Shaping a nanobody against the bacterial ribonuclease P protein

The starting design was a nanobody, modelled with all three of its CDR loops against the protein component of bacterial ribonuclease P. Every structure and binding verdict here came from computation, and none from experiment.

The target sequence was: MLAKYYKLNIAEFIKKRPSFVKKGPFFAVKIAANGLSYSRFGVVVGKKVNKRATERNKIKRIFYEAIRVRNLQNIAGNDVLIIVYPEINQFAREEVIKAVKGYEFV

The starting nanobody was: QVQLQESGGGLVQPGGSLRLSCAASGFTFSDYAMSWVRQAPGEGREWVSDISRDGRYTYYADSVKGRFTIARDNVKNTLYLLMDSLKSDDTAVYYCARMGWNRDDDDVHYYWGQGTQVTVSS

Co-folded model of the target and the binder:
Amino acid sequence: MLAKYYKLNIAEFIKKRPSFVKKGPFFAVKIAANGLSYSRFGVVVGKKVNKRATERNKIKRIFYEAIRVRNLQNIAGNDVLIIVYPEINQFAREEVIKAVKGYEFV
Amino acid sequence: QVQLQESGGGLVQPGGSLRLSCAASGFTFSDYAMSWVRQAPGEGREWVSDISRDGRYTYYADSVKGRFTIARDNVKNTLYLLMDSLKSDDTAVYYCARMGWNRDDDDVHYYWGQGTQVTVSS
């Protein structure tokens, strides 16, 4: 699990931060410079993706674990918001994990 | 309630220029980063540009970089998009957008205006 120190303040990011936008197959990524020696990540999974909170949390863990294992949080300078779309439901779980593990978030 | 109203679209020839405006009300405009987003016929919405709440930092999609300029006037609560060197691929409805987050639903959404049509054709 990604440590709290590396978790993005989503409310502040959405309100205040201009950002560059990238697209993945079932998510969007918003990125802004933060001026720190590390990066912070937030993942949002709305009820339109899945009505069950436990399932939404499983999806979030896929992203956070991929980030942690690849040590992306220790790359300097980025605040990153990942927005998951309902299109994720068109993919098998194995396809989701593979796409996320291979994606260049930073 | 958040209200956004775009204007300034029209028909232009390739290579031409347009200036889009977006009047904002129902929120403290100067507290928020703002976006331009566009939608071509039969396609999904495409992010075009972002600007910081104070106007000091700007970001552009690769497809428009060097040709479009985002700006804001926090006294008039107005967002602008200056479009130069227009191409047929720029034909779309252009929307002014502000991001929101419903913490209870973990739902990220945009507030949109009605849009303004830009048509680039010879």

With residues numbered sequentially along each chain rather than by an antibody scheme, the nanobody sat as follows. CDR1 lay against target Lys15, while CDR2 and framework Trp47 covered the target stretch from Pro18 to Val21. CDR3 reached across a hydrophobic patch, including target Ile10, Ile14, Val44 and Ile83, toward target Lys47 and Lys60. Each new design was made from, and compared with, the best one so far, called the template.

The first design combined Y32D and Y59D, and it was predicted to weaken binding. Binder Tyr32 had rested on target Lys15, and binder Tyr59 on target Pro18, Ser19 and Phe20. With two short, charged aspartates, the nanobody could not be placed reliably. Lost aromatic surface was a plausible cause, though neither change could be blamed separately.

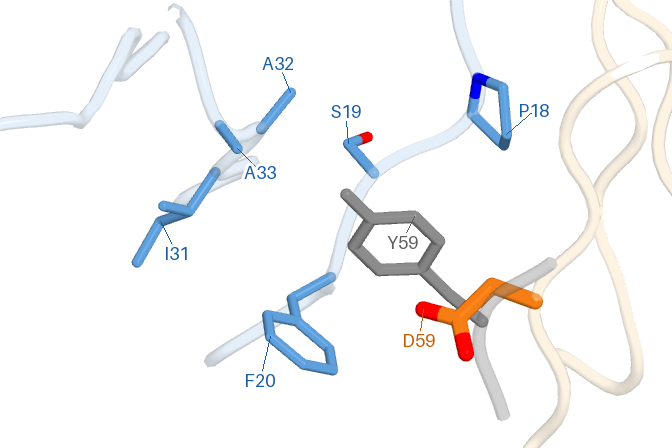
Y59D is shown near target Pro18, Ser19 and Phe20, with the old side chain gray, the new one orange and target residues blue. Each close-up shows one of several predicted models, with close polar atoms joined by dashes; a bond that most other predictions lack is treated as absent in the text.

W101E, tried alone, was predicted to be severely damaging. The tryptophan had covered target Ile10, Ala11, Ile14 and Val44, whereas the glutamate version gave no trustworthy complex. Those nonpolar side chains presumably offered a carboxylate nothing in return for giving up its water.

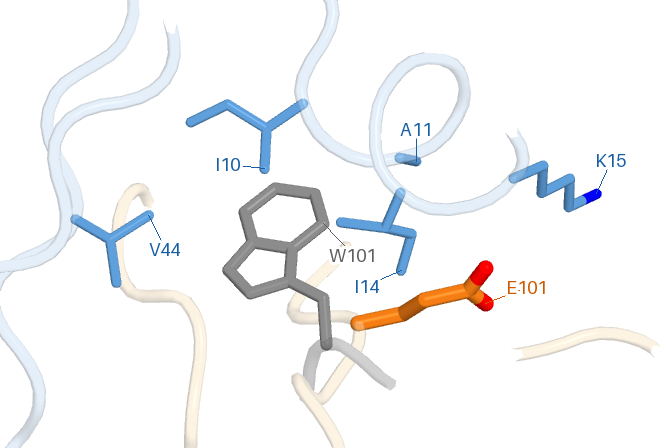
W101E is shown with target Ile10, Ala11, Ile14 and Val44.

Next came G100V, which was predicted to strengthen binding and became the template. Valine only grazed target Ile14, as glycine had, but binder Ala33 picked up a contact with target Lys16. Valine restricts a backbone much more than glycine does, so it may have helped by steadying CDR3.

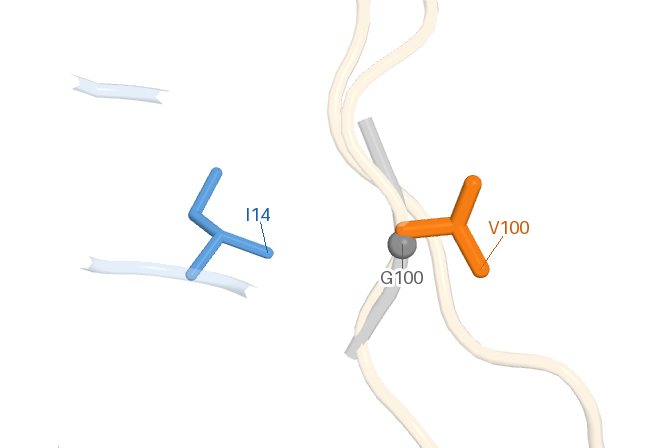
G100V is shown beside target Ile14.

Pairing Y59M with D106Y was predicted to weaken binding greatly. Binder Asp106 had lain against target Val44 and Val45, hydrogen-bonded to the backbone of target Val45 and Gly46, and formed a salt bridge with target Lys60. Tyrosine could not supply that charge, and methionine removed the ring beside target Pro18 and Phe20. No dependable pose emerged, and either loss could have been responsible.

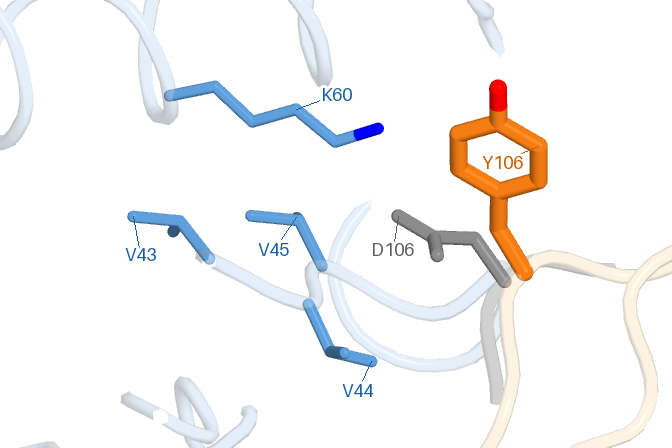
D106Y is shown with target Val44, Val45 and Lys60.

For D106G with V108L, the prediction was heavy damage, and the binding geometry was uncertain. Glycine removed the acid that had paired with target Lys60, while leucine added bulk where binder Val108 had met target Val44 and Ile83. A lost salt bridge, a looser loop and crowding were all possible reasons.

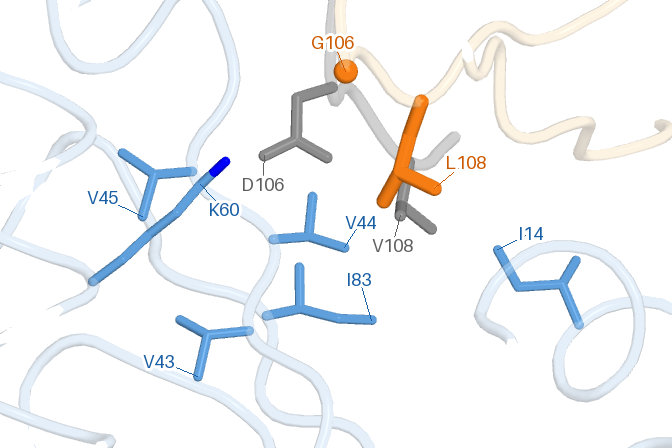
D106G and V108L are shown with target Val44, Val45, Lys60 and Ile83.

W101Y was predicted to be tolerated, with binding about level, so the template stayed. Tyrosine reached the same target residues as tryptophan: Ile10, Ala11, Ile14 and Val44. Further along the loop, binder Asp105 lost its packing against target Lys47, and binder Asp106 lost its contact with target Val44 and its hydrogen bond to target Val45. Even so, a smaller aromatic ring seemed sufficient for the patch.

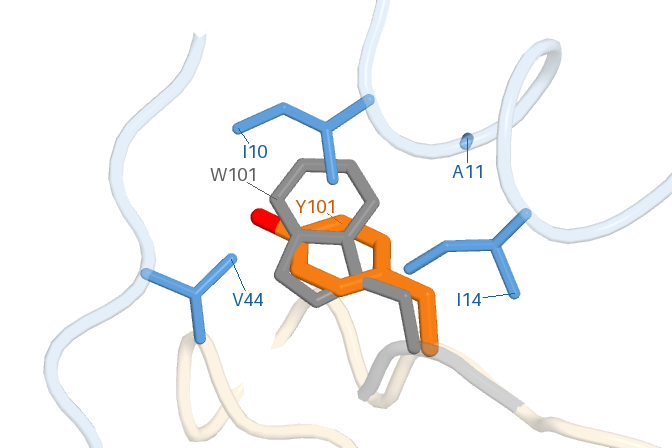
W101Y is shown among target Ile10, Ala11, Ile14 and Val44.

A design carrying Y32D and D107Q was predicted to bind far more weakly. It gave up the ring against target Lys15 and an acid that had only skirted target Gly46 and Lys48, and it found no convincing placement. Tyr32 had the more substantial contact, but removing a negative charge near a lysine-rich loop could also have mattered.

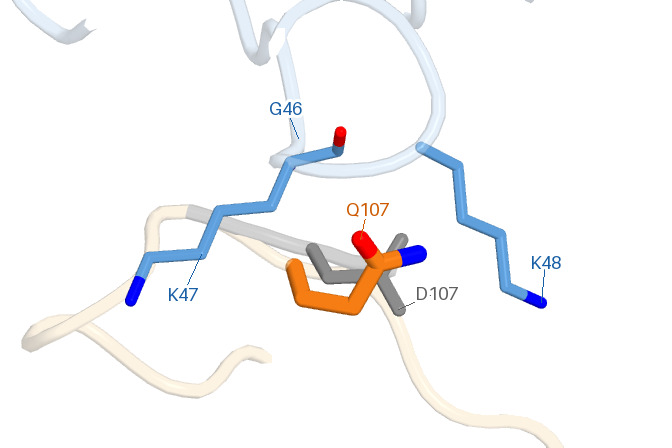
D107Q is shown near target Gly46, Lys47 and Lys48.

The single change D50P was predicted to be very damaging. Binder Asp50 had touched target Pro18, hydrogen-bonded to the backbone of target Ser19 and paired with the charge of target Lys30. With proline, the complex could not be modelled with confidence. Proline can make neither polar interaction, and it may also have distorted the nanobody strand.

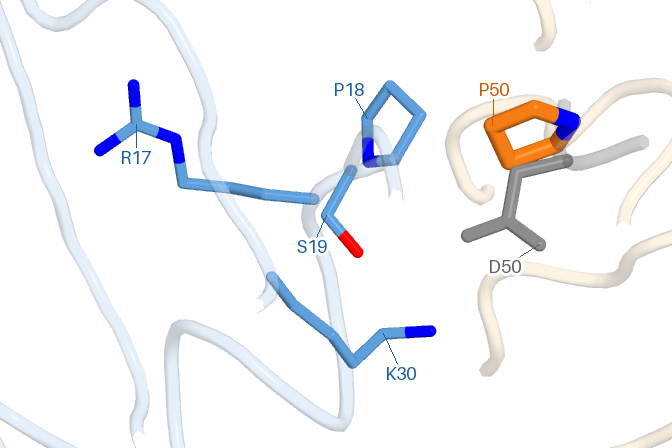
D50P is shown with target Pro18, Ser19 and Lys30.

Y57F and V108L together were predicted to weaken binding sharply. Phenylalanine stayed at the fringe of target Pro18, like the tyrosine before it. Leucine kept the contacts with target Val44 and Ile83 and added target Ile14. The contacts did not explain the drop, but they showed that touching more of the target need not improve a design.

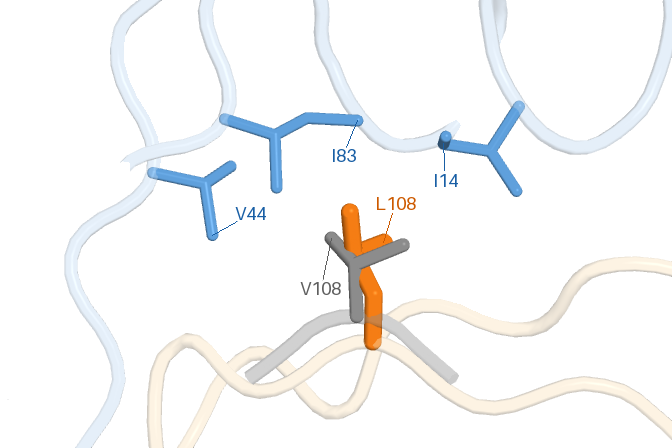
V108L is shown with target Ile14, Val44 and Ile83.

Combining Y32A with Y59F brought a large predicted loss of binding, and no credible pose. Alanine removed most of the side chain that had leaned on target Lys15. Phenylalanine preserved the ring that had faced target Pro18 to Phe20, dropping only the hydroxyl. Y32A was the bigger chemical change, though this design could not separate the two.

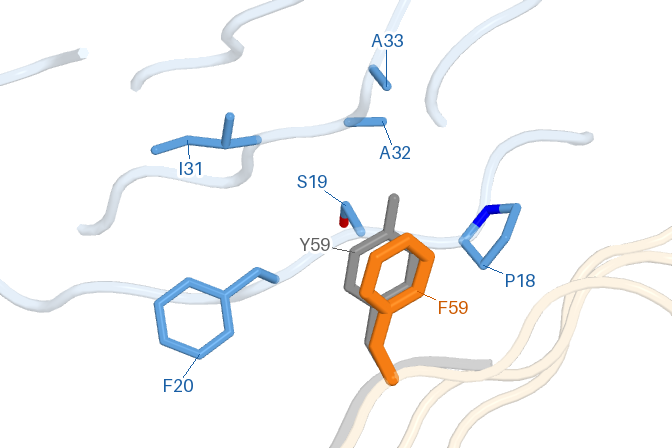
Y59F is shown with target Pro18, Ser19, Phe20, Ala32 and Ala33.

Then came A33E, predicted to be strongly damaging. Binder Ala33 had made a backbone-to-backbone hydrogen bond with target Lys15 and nestled against target Lys16. Although an acid might seem a good partner for those lysines, the variant had no reliable placement. The backbones probably approached too closely to leave room for glutamate.

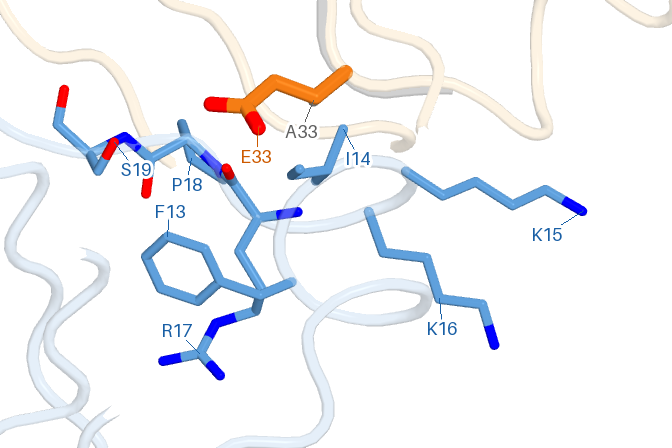
A33E is shown with the variant laid onto the template's pose, near target Ile14, Lys15, Lys16 and Arg17.

D105E was predicted to leave binding essentially unchanged, and it was not carried forward. Glutamate kept the backbone hydrogen bond to target Lys47 but lost the packing and salt bridge that aspartate had made there. That charge pair apparently contributed little, as is common for salt bridges open to water.

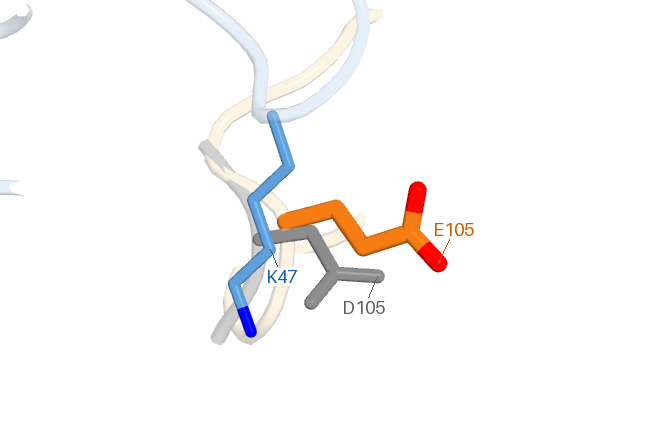
D105E is shown beside target Lys47.

With D50L and I51W, binding was predicted to weaken greatly. Leucine, though similar to aspartate in shape, could not replace its bonds to target Ser19 and Lys30. Tryptophan added bulk where binder Ile51 had hardly reached target Pro18. The pose was left in doubt, consistent with a need for Asp50, although the tryptophan may have done harm of its own.

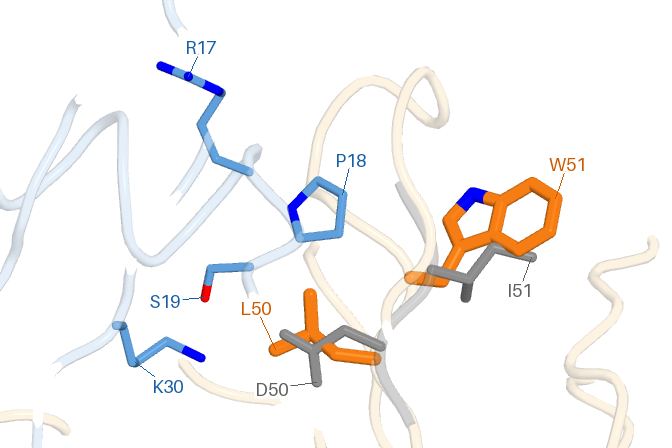
D50L and I51W are shown with the variant laid onto the template's pose, near target Pro18, Ser19 and Lys30.

M99D plus V108L was predicted to be highly damaging. Binder Met99 had lain against target Ile14, Lys30 and Ile83, and binder Val108 against target Val44 and Ile83. The variant gave no secure fit. Aspartate may have cost more beside the isoleucines than it could gain from the lysine, but V108L had appeared in other poor designs and remained a suspect too.

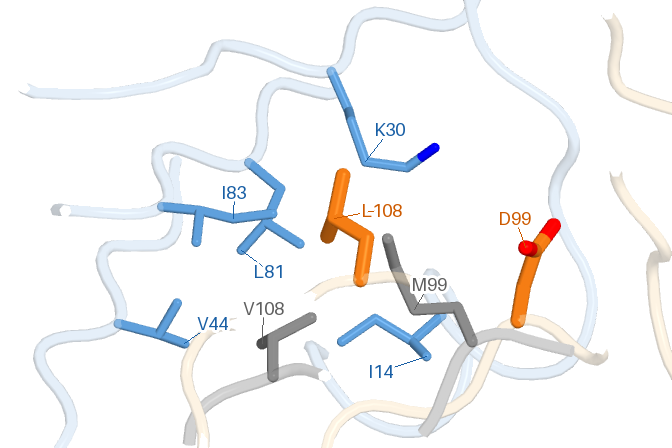
M99D and V108L are shown with the variant laid onto the template's pose, near target Ile14, Lys30, Val44 and Ile83.

The design with M99F and D106L was predicted to bind much more weakly, and its position on the target was unresolved. A rigid ring replaced the flexible methionine beside target Ile14 and Ile83, and leucine removed the charge that had met target Lys60. Poor fit or lost polar bonds could each have outweighed the extra hydrophobic surface.

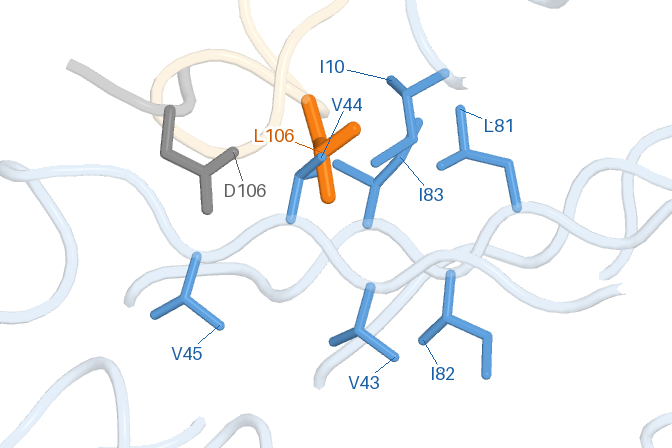
D106L is shown with the variant laid onto the template's pose, near target Val43, Val44, Val45 and Ile83.

R53W with R103E was predicted to be advantageous, and both entered the template. Binder Arg53 had held a positive charge close to target Lys16. Tryptophan kept the packing there, removed the like charge and allowed a backbone hydrogen bond to that lysine. Binder Arg103 had only brushed target Ala11, and glutamate made no lasting contact. Relief of local repulsion was a reasonable explanation, though both changes also made the nanobody less positive toward a basic target.

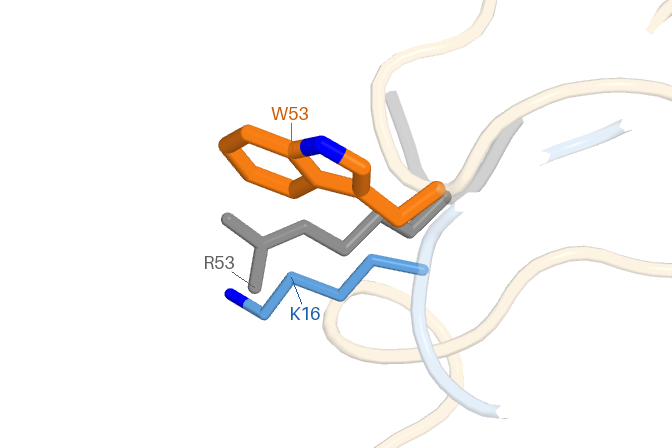
R53W is shown beside target Lys16.

Y57A combined with W101Y was predicted to strengthen binding, and this design took over as the template. Alanine still touched target Pro18, and binder Tyr101 covered the same hydrophobic patch as tryptophan, while binder Asp105 lost its backbone hydrogen bond and packing with target Lys47. These contacts did not account for the gain. The earlier neutral result for W101Y hinted at a role for Y57A, but it came from a different template.

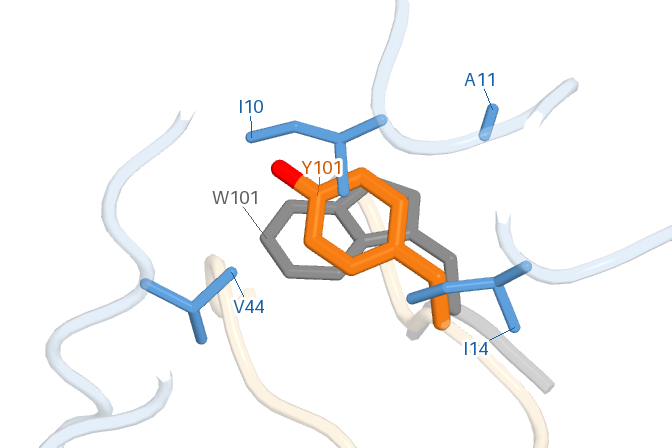
W101Y is shown against target Ile10, Ala11, Ile14 and Val44.

Y32G together with Y101K was predicted to weaken binding severely. The tyrosines had engaged target Lys15 and the patch around target Ile14, and neither replacement held a stable contact. The nanobody shifted, binder Ala33 lost its hold on target Lys15 and Lys16, and binder Asp50 lost its hydrogen bond to target Ser19. One or both rings apparently helped keep the rest of the interface aligned.

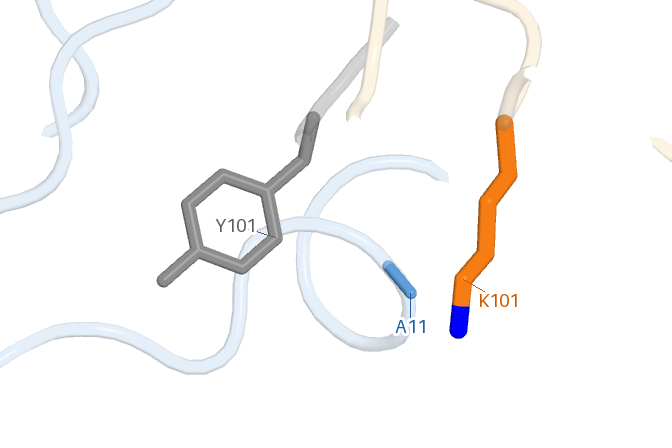
Y101K is shown near target Ala11, with the old binder laid onto the new pose.

The best design overall therefore carried R53W, Y57A, G100V, W101Y and R103E. It was predicted to bind far more strongly than the starting nanobody, and its interface was modelled with confidence.

Its sequence was: QVQLQESGGGLVQPGGSLRLSCAASGFTFSDYAMSWVRQAPGEGREWVSDISWDGRATYYADSVKGRFTIARDNVKNTLYLLMDSLKSDDTAVYYCARMVYNEDDDDVHYYWGQGTQVTVSS

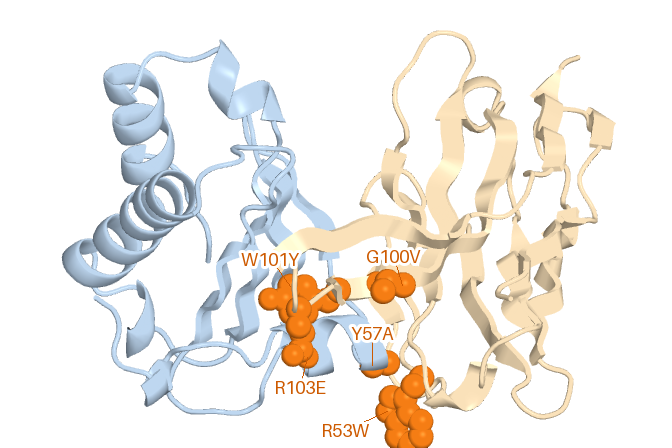
The whole final complex is shown with the target pale blue, the binder pale orange and the side chains that differ from the start as orange spheres.

Taken together, the predictions favored an aromatic ring, tyrosine or tryptophan, at binder position 101, over target Ile10, Ala11, Ile14 and Val44. Binder Met99 and Val108 completed that nonpolar cover around target Ile83. The predictions also favored aspartates at binder positions 50 and 106, facing target Lys30 and Lys60 respectively, a small residue at binder position 33 where the backbones met, and binder Tyr32 and Tyr59 against target Lys15 and the Pro18 stretch. The case for positions 32, 59, 99, 106 and 108 rested on paired changes and was less certain.

Around that core, the predictions favored valine over glycine at binder position 100 and, within paired changes, tryptophan at 53, alanine at 57 and glutamate at 103, while either acid served at 105. They argued against putting charge on the hydrophobic patch, replacing binder Asp50 or Asp106, removing the Tyr32 ring, or enlarging binder Ala33 or Val108. Although this target was rich in lysines, added acids fared poorly in the predictions when they displaced closely packed side chains.